# Side-chain swaps in a nanobody against a Pseudovibrio monooxygenase family protein

The starting design is a 119-residue nanobody modelled against an antibiotic biosynthesis monooxygenase family protein from Pseudovibrio.

Target sequence: MTKQALEVVEFKLKEGANRDAFMAAAHKTEAFVRGLDGFVNRTLSCSADNTWLDVVEWRDMAAAKEAGKKFMASEHVVEFCSFIDMDSTRMQHLSTHMKM

Starting nanobody: EVQLVESGGGVVQPGGSLRLSCAASGSISGINILAWYRQAPGKQRELVALIMRAGHALSADSVKGRFTISRVNAKDTVYLQMNSLRPEDTALYYCYMFELGFNSVSSYWGQGTLVTVSS

Here is the predicted structure of the unmutated complex.
Amino acid sequence: MTKQALEVVEFKLKEGANRDAFMAAAHKTEAFVRGLDGFVNRTLSCSADNTWLDVVEWRDMAAAKEAGKKFMASEHVVEFCSFIDMDSTRMQHLSTHMKM
Amino acid sequence: EVQLVESGGGVVQPGGSLRLSCAASGSISGINILAWYRQAPGKQRELVALIMRAGHALSADSVKGRFTISRVNAKDTVYLQMNSLRPEDTALYYCYMFELGFNSVSSYWGQGTLVTVSS
């Protein structure tokens, strides 16, 4: 049986990055991400120690995999990625076993 | 695993041009982000330009219009064309590649090539 996939990406911004400019770049990806097949929900959060977490829910693992390929191919994503300290990036895809 | 070797650095007069090359030991066709960074003495490493797998590219404001990043997958090489060079472009230039797997992340750095723009 197909379970929803949870995509979790953790990262820090580059030193000296403008947080408002980063959020503007992130907002430019909204319509593109919402339009990807299998998209369910996205939450972009930041901790007190300036660690960012981008959590996206997908219909299933196959949808998440295809969405990742399309996301990395999108023009709007280049600006978003330019703010990120890529060495700090960690990524997981998890199967959802319970959602309240 | 990917090893990166930069070349093309050197000494050039202001207004001159240089082309940096970064040769990869393996295929770059699957690499999601390729970039050039630079670090001037006493400064932090900064992004100069990056190019996505699909070809979308971005340059830092300080070099916009003067520097162009490109990739040639058949040669497993990424390039930085630097035109209208200025003394403030003097730095050690690093090639960077980022591979995003489904549950893994890999970063690859080159050793750097020195660019000196002397007045």

Residues are numbered sequentially along each chain, without an antibody numbering scheme. All structures and binding effects here are computed, and would need experiments to confirm them.

The nanobody's CDR1 meets the target's helical residues M72, C81 and M86, while CDR2 lies along the stretch from A73 to S82. CDR3 runs from target M86 and D87 to the strand bearing M91 and H93, and framework residues reach K14, E15, S82 and D87. Each mutant is compared with the reference, the best design up to that point.

## V105->T

Problem: What does V105->T in CDR3 do to the starting design?

Solution: It is predicted to boost binding greatly. Valine only grazes target T89 and M91. Threonine is similar in shape but carries a hydroxyl, and it hydrogen-bonds to the T89 backbone while resting against T89 and R90. Satisfying a backbone group beside the strand probably explains the gain. This mutant becomes the reference.

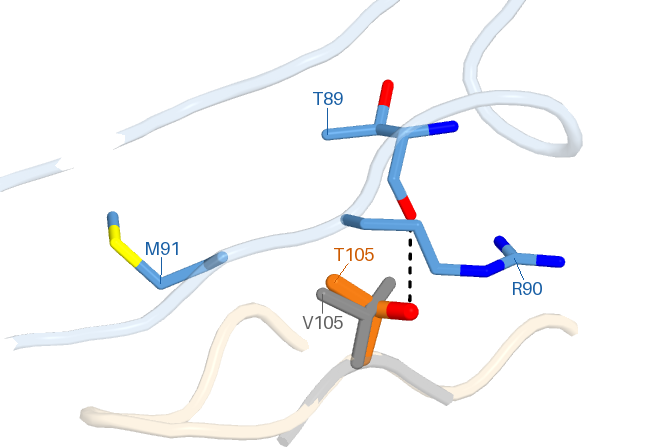
V105->T near target T89, R90 and M91, with the old side chain gray, the new one orange and target residues blue. Dashes in these pictures mark polar contacts in a single prediction; the text counts only contacts that most of the models share.

## N32->S/S107->N

Problem: How does N32->S in CDR1 fare with S107->N in CDR3?

Solution: The mutant is predicted to bind much worse. Serine 32 hardly reaches target M72, which asparagine contacted. Asparagine 107 touches target D87 but loses serine's hydrogen bond to it. Either loss could matter, and neither swap is kept.

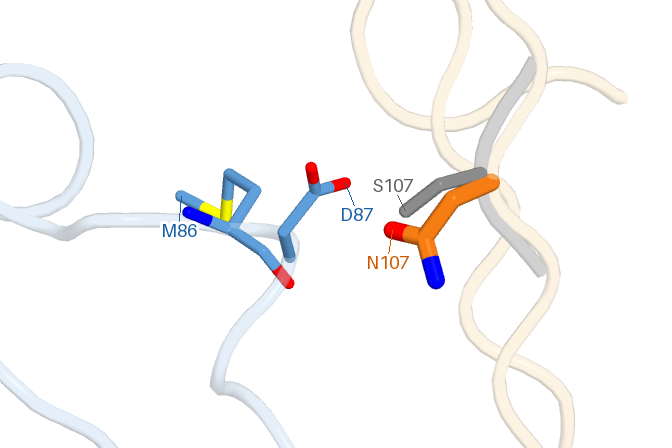
S107->N beside target M86 and D87.

## N32->G/N103->T

Problem: What follows from N32->G in CDR1 with N103->T in CDR3?

Solution: The pair is predicted to destabilize the complex severely. In the reference, N32 touches target M72 and N103 hydrogen-bonds to the target H93 backbone. Glycine has no side chain and threonine has less reach, but the mutant cannot be placed reliably, so the cause remains open.

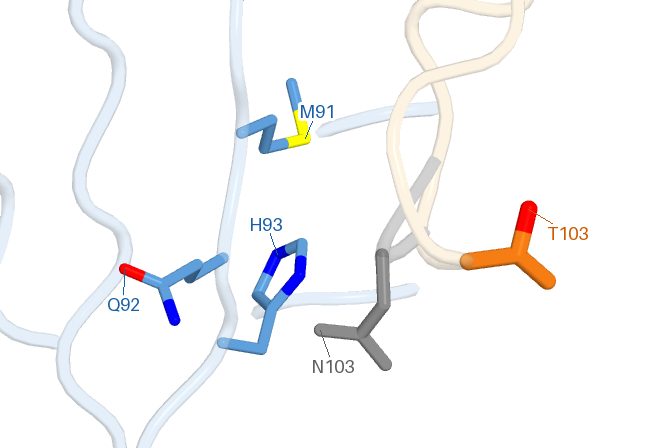
N103->T beside target M91, Q92 and H93.

## L58->F/S107->K

Problem: What happens with L58->F in CDR2 and S107->K in CDR3?

Solution: Predicted binding is essentially unchanged. Phenylalanine keeps leucine's contact with target S82 but not E79. Lysine trades serine's hydrogen bond to target D87 for bonds to the D87 and T89 backbone, while the nanobody's Q44 loses its bond to target E15. Gains and losses may cancel, and the reference stays.

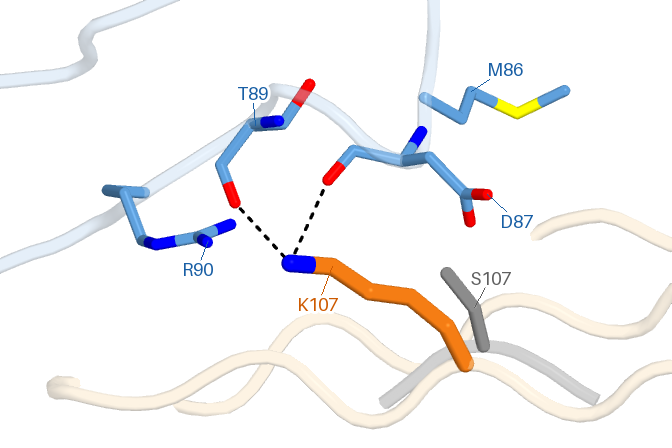
S107->K among target M86, D87, T89 and R90.

## I33->Y/L50->Y

Problem: How do I33->Y in CDR1 and L50->Y in CDR2 affect the complex?

Solution: Together they are predicted to diminish binding sharply. Tyrosine 33 keeps isoleucine's contact with target M86 but loses C81. Tyrosine 50 hydrogen-bonds to the backbone of target V78 and S82, which leucine only brushed. Meanwhile the nanobody's L47, M52 and L58 each lose contact with part of this helix, suggesting that the added bulk disturbs the fit.

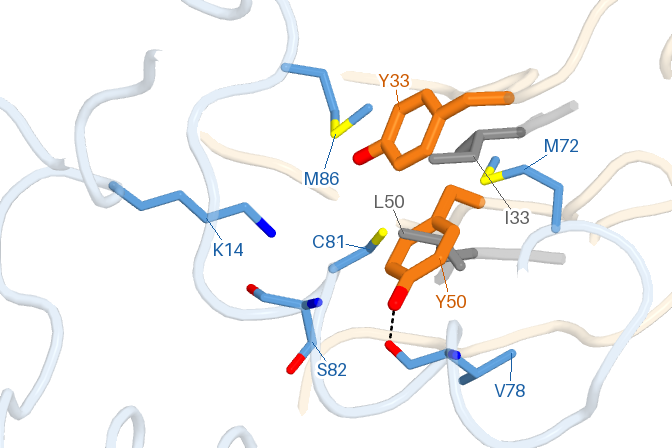
I33->Y/L50->Y with target K14, M72, V78, C81, S82 and M86.

## A57->G/Y96->D

Problem: What is the effect of A57->G in CDR2 with Y96->D in CDR3?

Solution: The mutant is predicted to bind far worse. A57 scarcely meets target V78, whereas Y96 lies against target M86 and hydrogen-bonds to D87. Aspartate would remove the ring and set a negative charge near D87. That is a plausible cause, but the mutant's position is uncertain and glycine may also contribute.

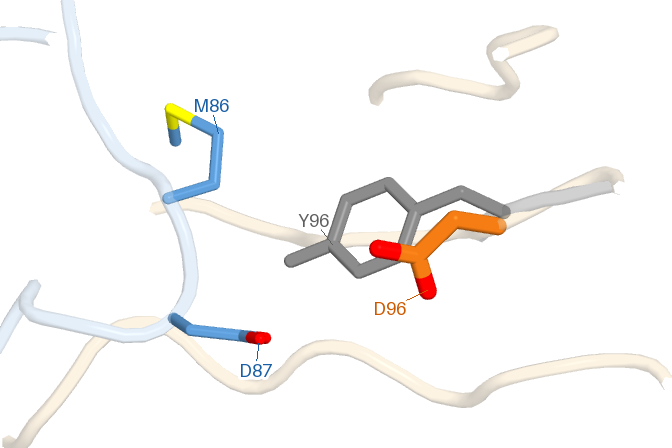
Y96->D laid onto the reference pose, near target M86 and D87.

## N32->D/A57->S

Problem: What comes of N32->D in CDR1 with A57->S in CDR2?

Solution: These swaps are predicted to stabilize the complex. Aspartate matches asparagine in size and keeps its contact with target M72, and serine, like alanine, only skims target V78. The nanobody's L100 gains contact with M72, while its H56 loses a bond to the target E75 backbone. These shifts do not clearly explain the gain or credit either swap. Both are carried into the new reference.

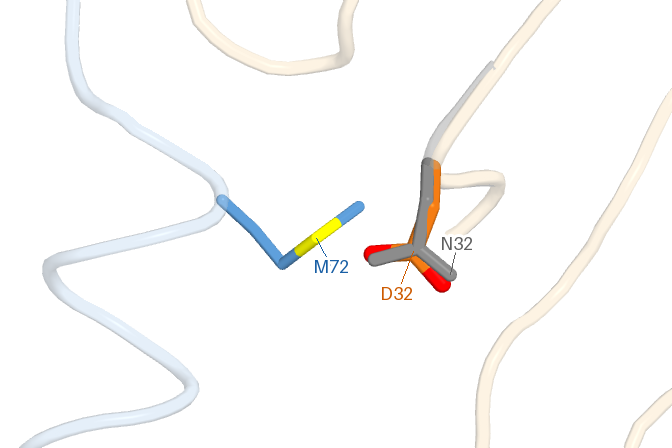
N32->D next to target M72.

## F98->Y

Problem: How does F98->Y in CDR3 change the prediction?

Solution: It is predicted to diminish binding greatly. Phenylalanine nestles against target M86 and T89. Tyrosine keeps M86 and hydrogen-bonds to T89, but the nanobody's L50, M52 and T105 lose contact with target V78, V77 and R90, respectively. Accommodating the hydroxyl may cost more than its bond repays.

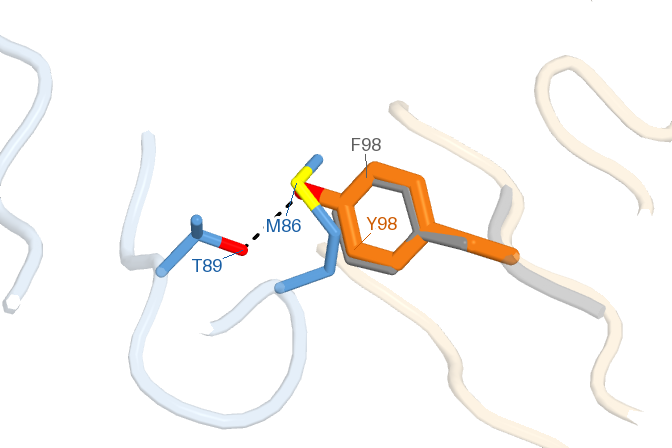
F98->Y beside target M86 and T89.

## L58->A

Problem: What does L58->A do in CDR2?

Solution: The swap is predicted to destabilize the complex markedly. Leucine covers target V78, E79 and S82, whereas alanine only just reaches V78 and S82. The nanobody's L50 and M52 also lose contacts on that helix, so position 58 seems to need a sizeable side chain.

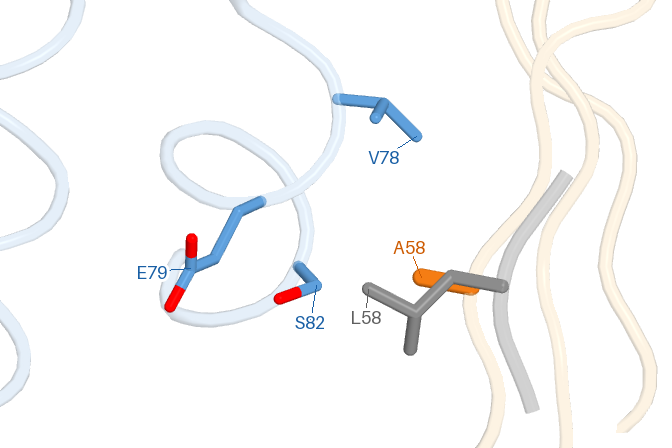
L58->A facing target V78, E79 and S82.

## I33->L/F98->H

Problem: How does I33->L in CDR1 combine with F98->H in CDR3?

Solution: Together they are predicted to bind much worse. Leucine preserves isoleucine's contacts with target C81 and M86. Histidine, smaller and more polar than phenylalanine, retains M86 but loses target T89. That makes position 98 the likelier cause, though the pair cannot establish it.

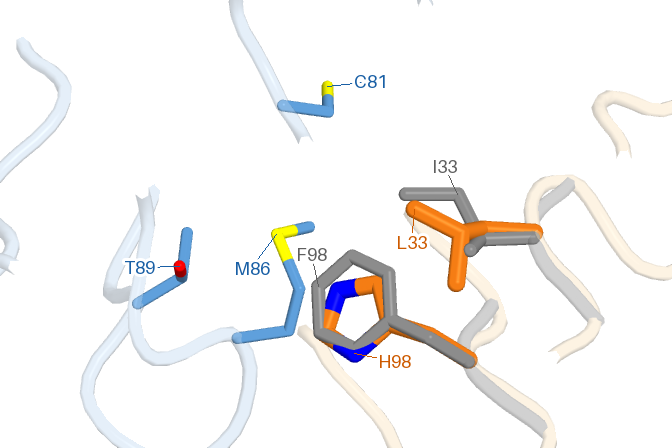
I33->L/F98->H around target C81, M86 and T89.

## S57->I/L58->I

Problem: What results from S57->I/L58->I in CDR2?

Solution: This mutant is predicted to bind worse. Position 57 still hardly meets target V78, and isoleucine 58 reaches target V78, E79 and S82 as leucine did. However, the nanobody's L50 loses V78 and S82. Side chains that branch close to the backbone may shift how CDR2 sits.

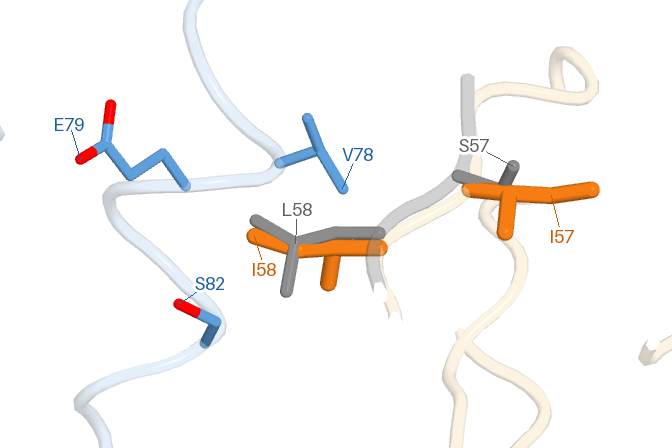
S57->I/L58->I alongside target V78, E79 and S82.

## F102->I/T105->F

Problem: How does CDR3 respond to F102->I/T105->F?

Solution: The swaps are predicted to destabilize the complex severely. In the reference, F102 sits among target M61, A64, K65 and H93, with a backbone hydrogen bond to H93, and T105 bonds to the target T89 backbone. The mutant has no dependable placement. Losing the ring at 102, the hydroxyl at 105, or both could be responsible.

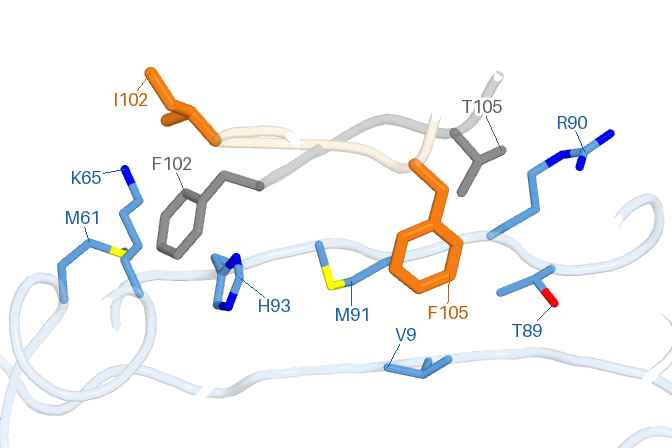
F102->I/T105->F with target V9, M61, K65, T89, R90, M91 and H93.

## I33->W

Problem: What does I33->W in CDR1 do?

Solution: It is predicted to diminish binding steeply. Tryptophan keeps isoleucine's contacts with target C81 and M86 and adds S82, but the nanobody's M52 loses target V77 and its L100 loses target M72. As may be true of tyrosine here, the large ring seems to cost its neighbours their fit.

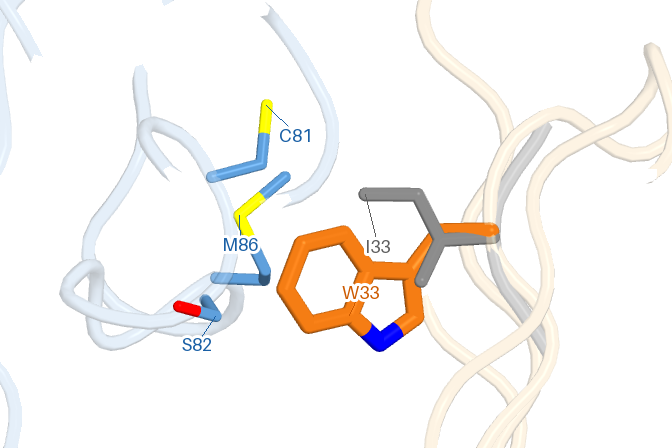
I33->W against target C81, S82 and M86.

## L100->I

Problem: What is the effect of L100->I in CDR3?

Solution: The mutant is predicted to bind about as well as the reference. Leucine touches target M72 and M91, and isoleucine only M91. Hydrophobic contact with M91 may be enough here. The swap is not carried forward.

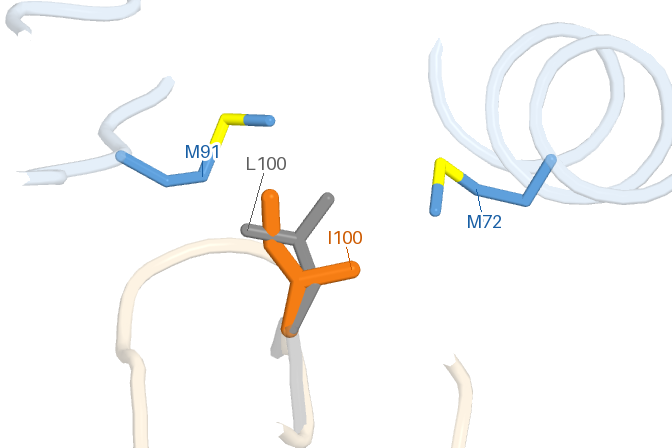
L100->I near target M72 and M91.

## N103->D

Problem: How does N103->D in CDR3 fare?

Solution: It is predicted to diminish binding. Aspartate keeps asparagine's hydrogen bond to the target H93 backbone and adds one to H93 itself. The nanobody's T105 loses target R90 and its M52 loses target V77, though other contacts appear. The contacts give no clear explanation, but partly burying a charge may be costly.

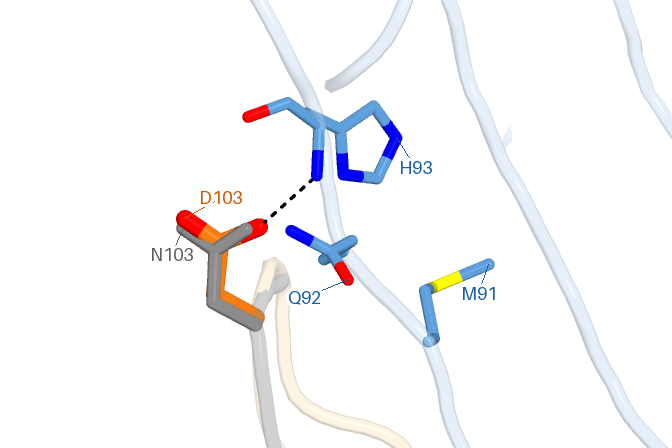
N103->D beside target M91, Q92 and H93.

## S57->W/F98->S

Problem: What happens when S57->W in CDR2 joins F98->S in CDR3?

Solution: The pair is predicted to bind far worse. Even tryptophan at 57 only grazes target V78. Serine 98 gives up target T89 and most contact with M86, while the nanobody's Y96 loses its bond to target D87 and W109 no longer rests against it. Removing the ring probably loosens this patch, though tryptophan may share the blame.

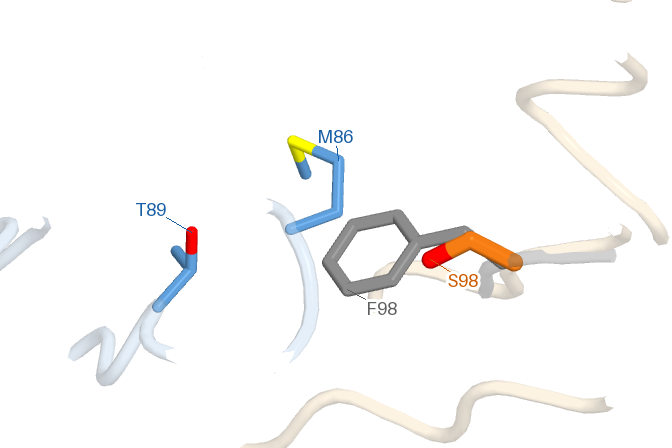
F98->S near target M86 and T89.

## H56->K

Problem: What does H56->K change in CDR2?

Solution: The swap is predicted to destabilize the complex. Histidine hydrogen-bonds to the target A73 backbone and leans on E75 and V78. Lysine keeps only V78, forming no salt bridge with E75. The compact ring appears to suit this turn better than a flexible, charged chain.

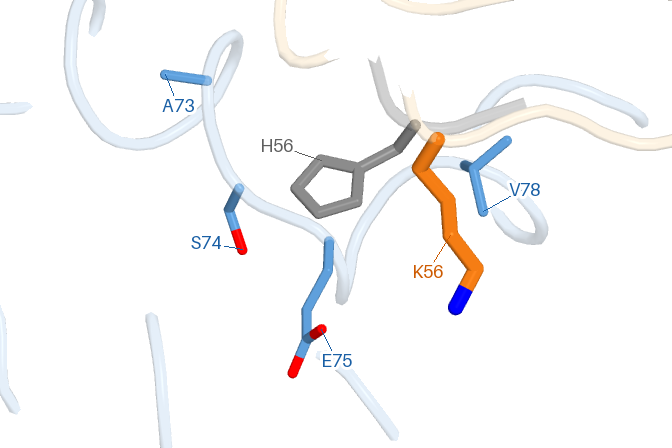
H56->K with target A73, S74, E75 and V78.

## F98->P/S104->D

Problem: What do F98->P/S104->D do together in CDR3?

Solution: They are predicted to diminish binding drastically. In the reference, F98 contacts target M86 and T89, while S104 just brushes target M91. No trustworthy arrangement emerges for the mutant. Proline removes the aromatic ring and may distort the backbone, but the added charge could also matter.

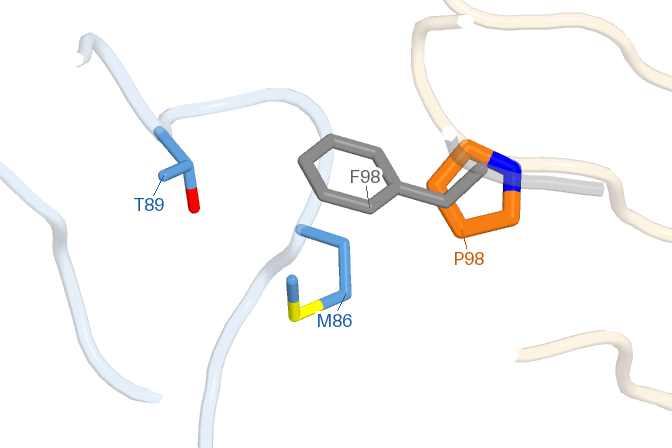
F98->P laid onto the reference pose, near target M86 and T89.

## A54->V

Problem: How does A54->V in CDR2 affect the complex?

Solution: It is predicted to leave binding much the same. Alanine and valine both touch target A73, and the extra bulk finds no new partner. The nanobody's L47 loses target K14, apparently at little cost. The reference stays.

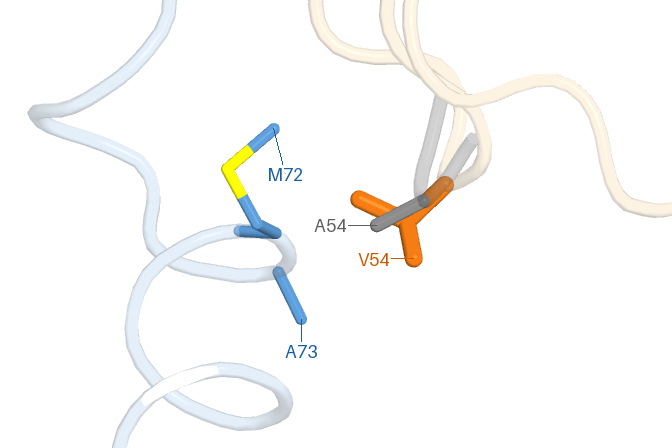
A54->V beside target M72 and A73.

## The resulting design

The best design overall carries N32->D/A57->S/V105->T. It is predicted to bind far better than the start, with a confidently modelled interface.

Final nanobody: EVQLVESGGGVVQPGGSLRLSCAASGSISGIDILAWYRQAPGKQRELVALIMRAGHSLSADSVKGRFTISRVNAKDTVYLQMNSLRPEDTALYYCYMFELGFNSTSSYWGQGTLVTVSS

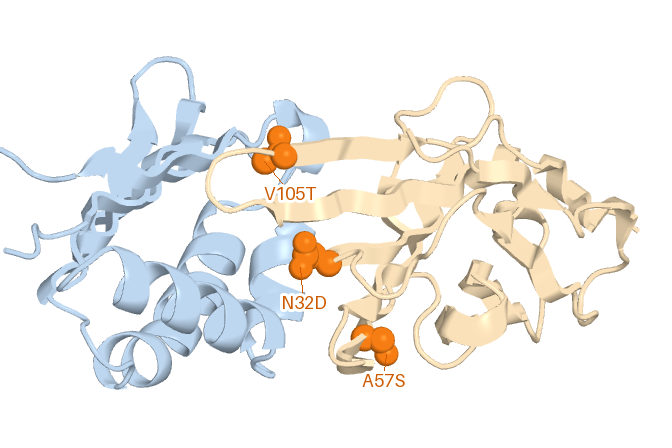
The final complex, with the target pale blue, the nanobody pale orange and side chains that differ from the start as orange spheres.

## What this target wants from a binder

Along the target's T89 to H93 stretch, the predictions favor neutral polar side chains that bond to backbone: the nanobody's T105, the clearest single gain, and N103. Beside them, F102 sits among target M61, A64, K65 and H93, though it is never swapped alone. Leucine or isoleucine at 100 serves against target M91.

Around target M86 and D87, the predictions favor phenylalanine at 98, as every mutant replacing it fares much worse. The nanobody's Y96, S107 and W109 supply hydrogen bonds to D87.

On the helical face, they favor isoleucine at 33 against target C81 and M86, histidine at 56 for the A73 backbone, and a substantial hydrophobic residue such as leucine at 58, flanked by L50 and M52. D32 and S57 are favored as a pair, and position 54 accepts alanine or valine.

The predictions argue against large rings at 33, alanine at 58, lysine at 56 and aspartate at 103. A new hydrogen bond is not enough on its own, since several mutants gain one, lose neighbouring contacts and are predicted to bind worse.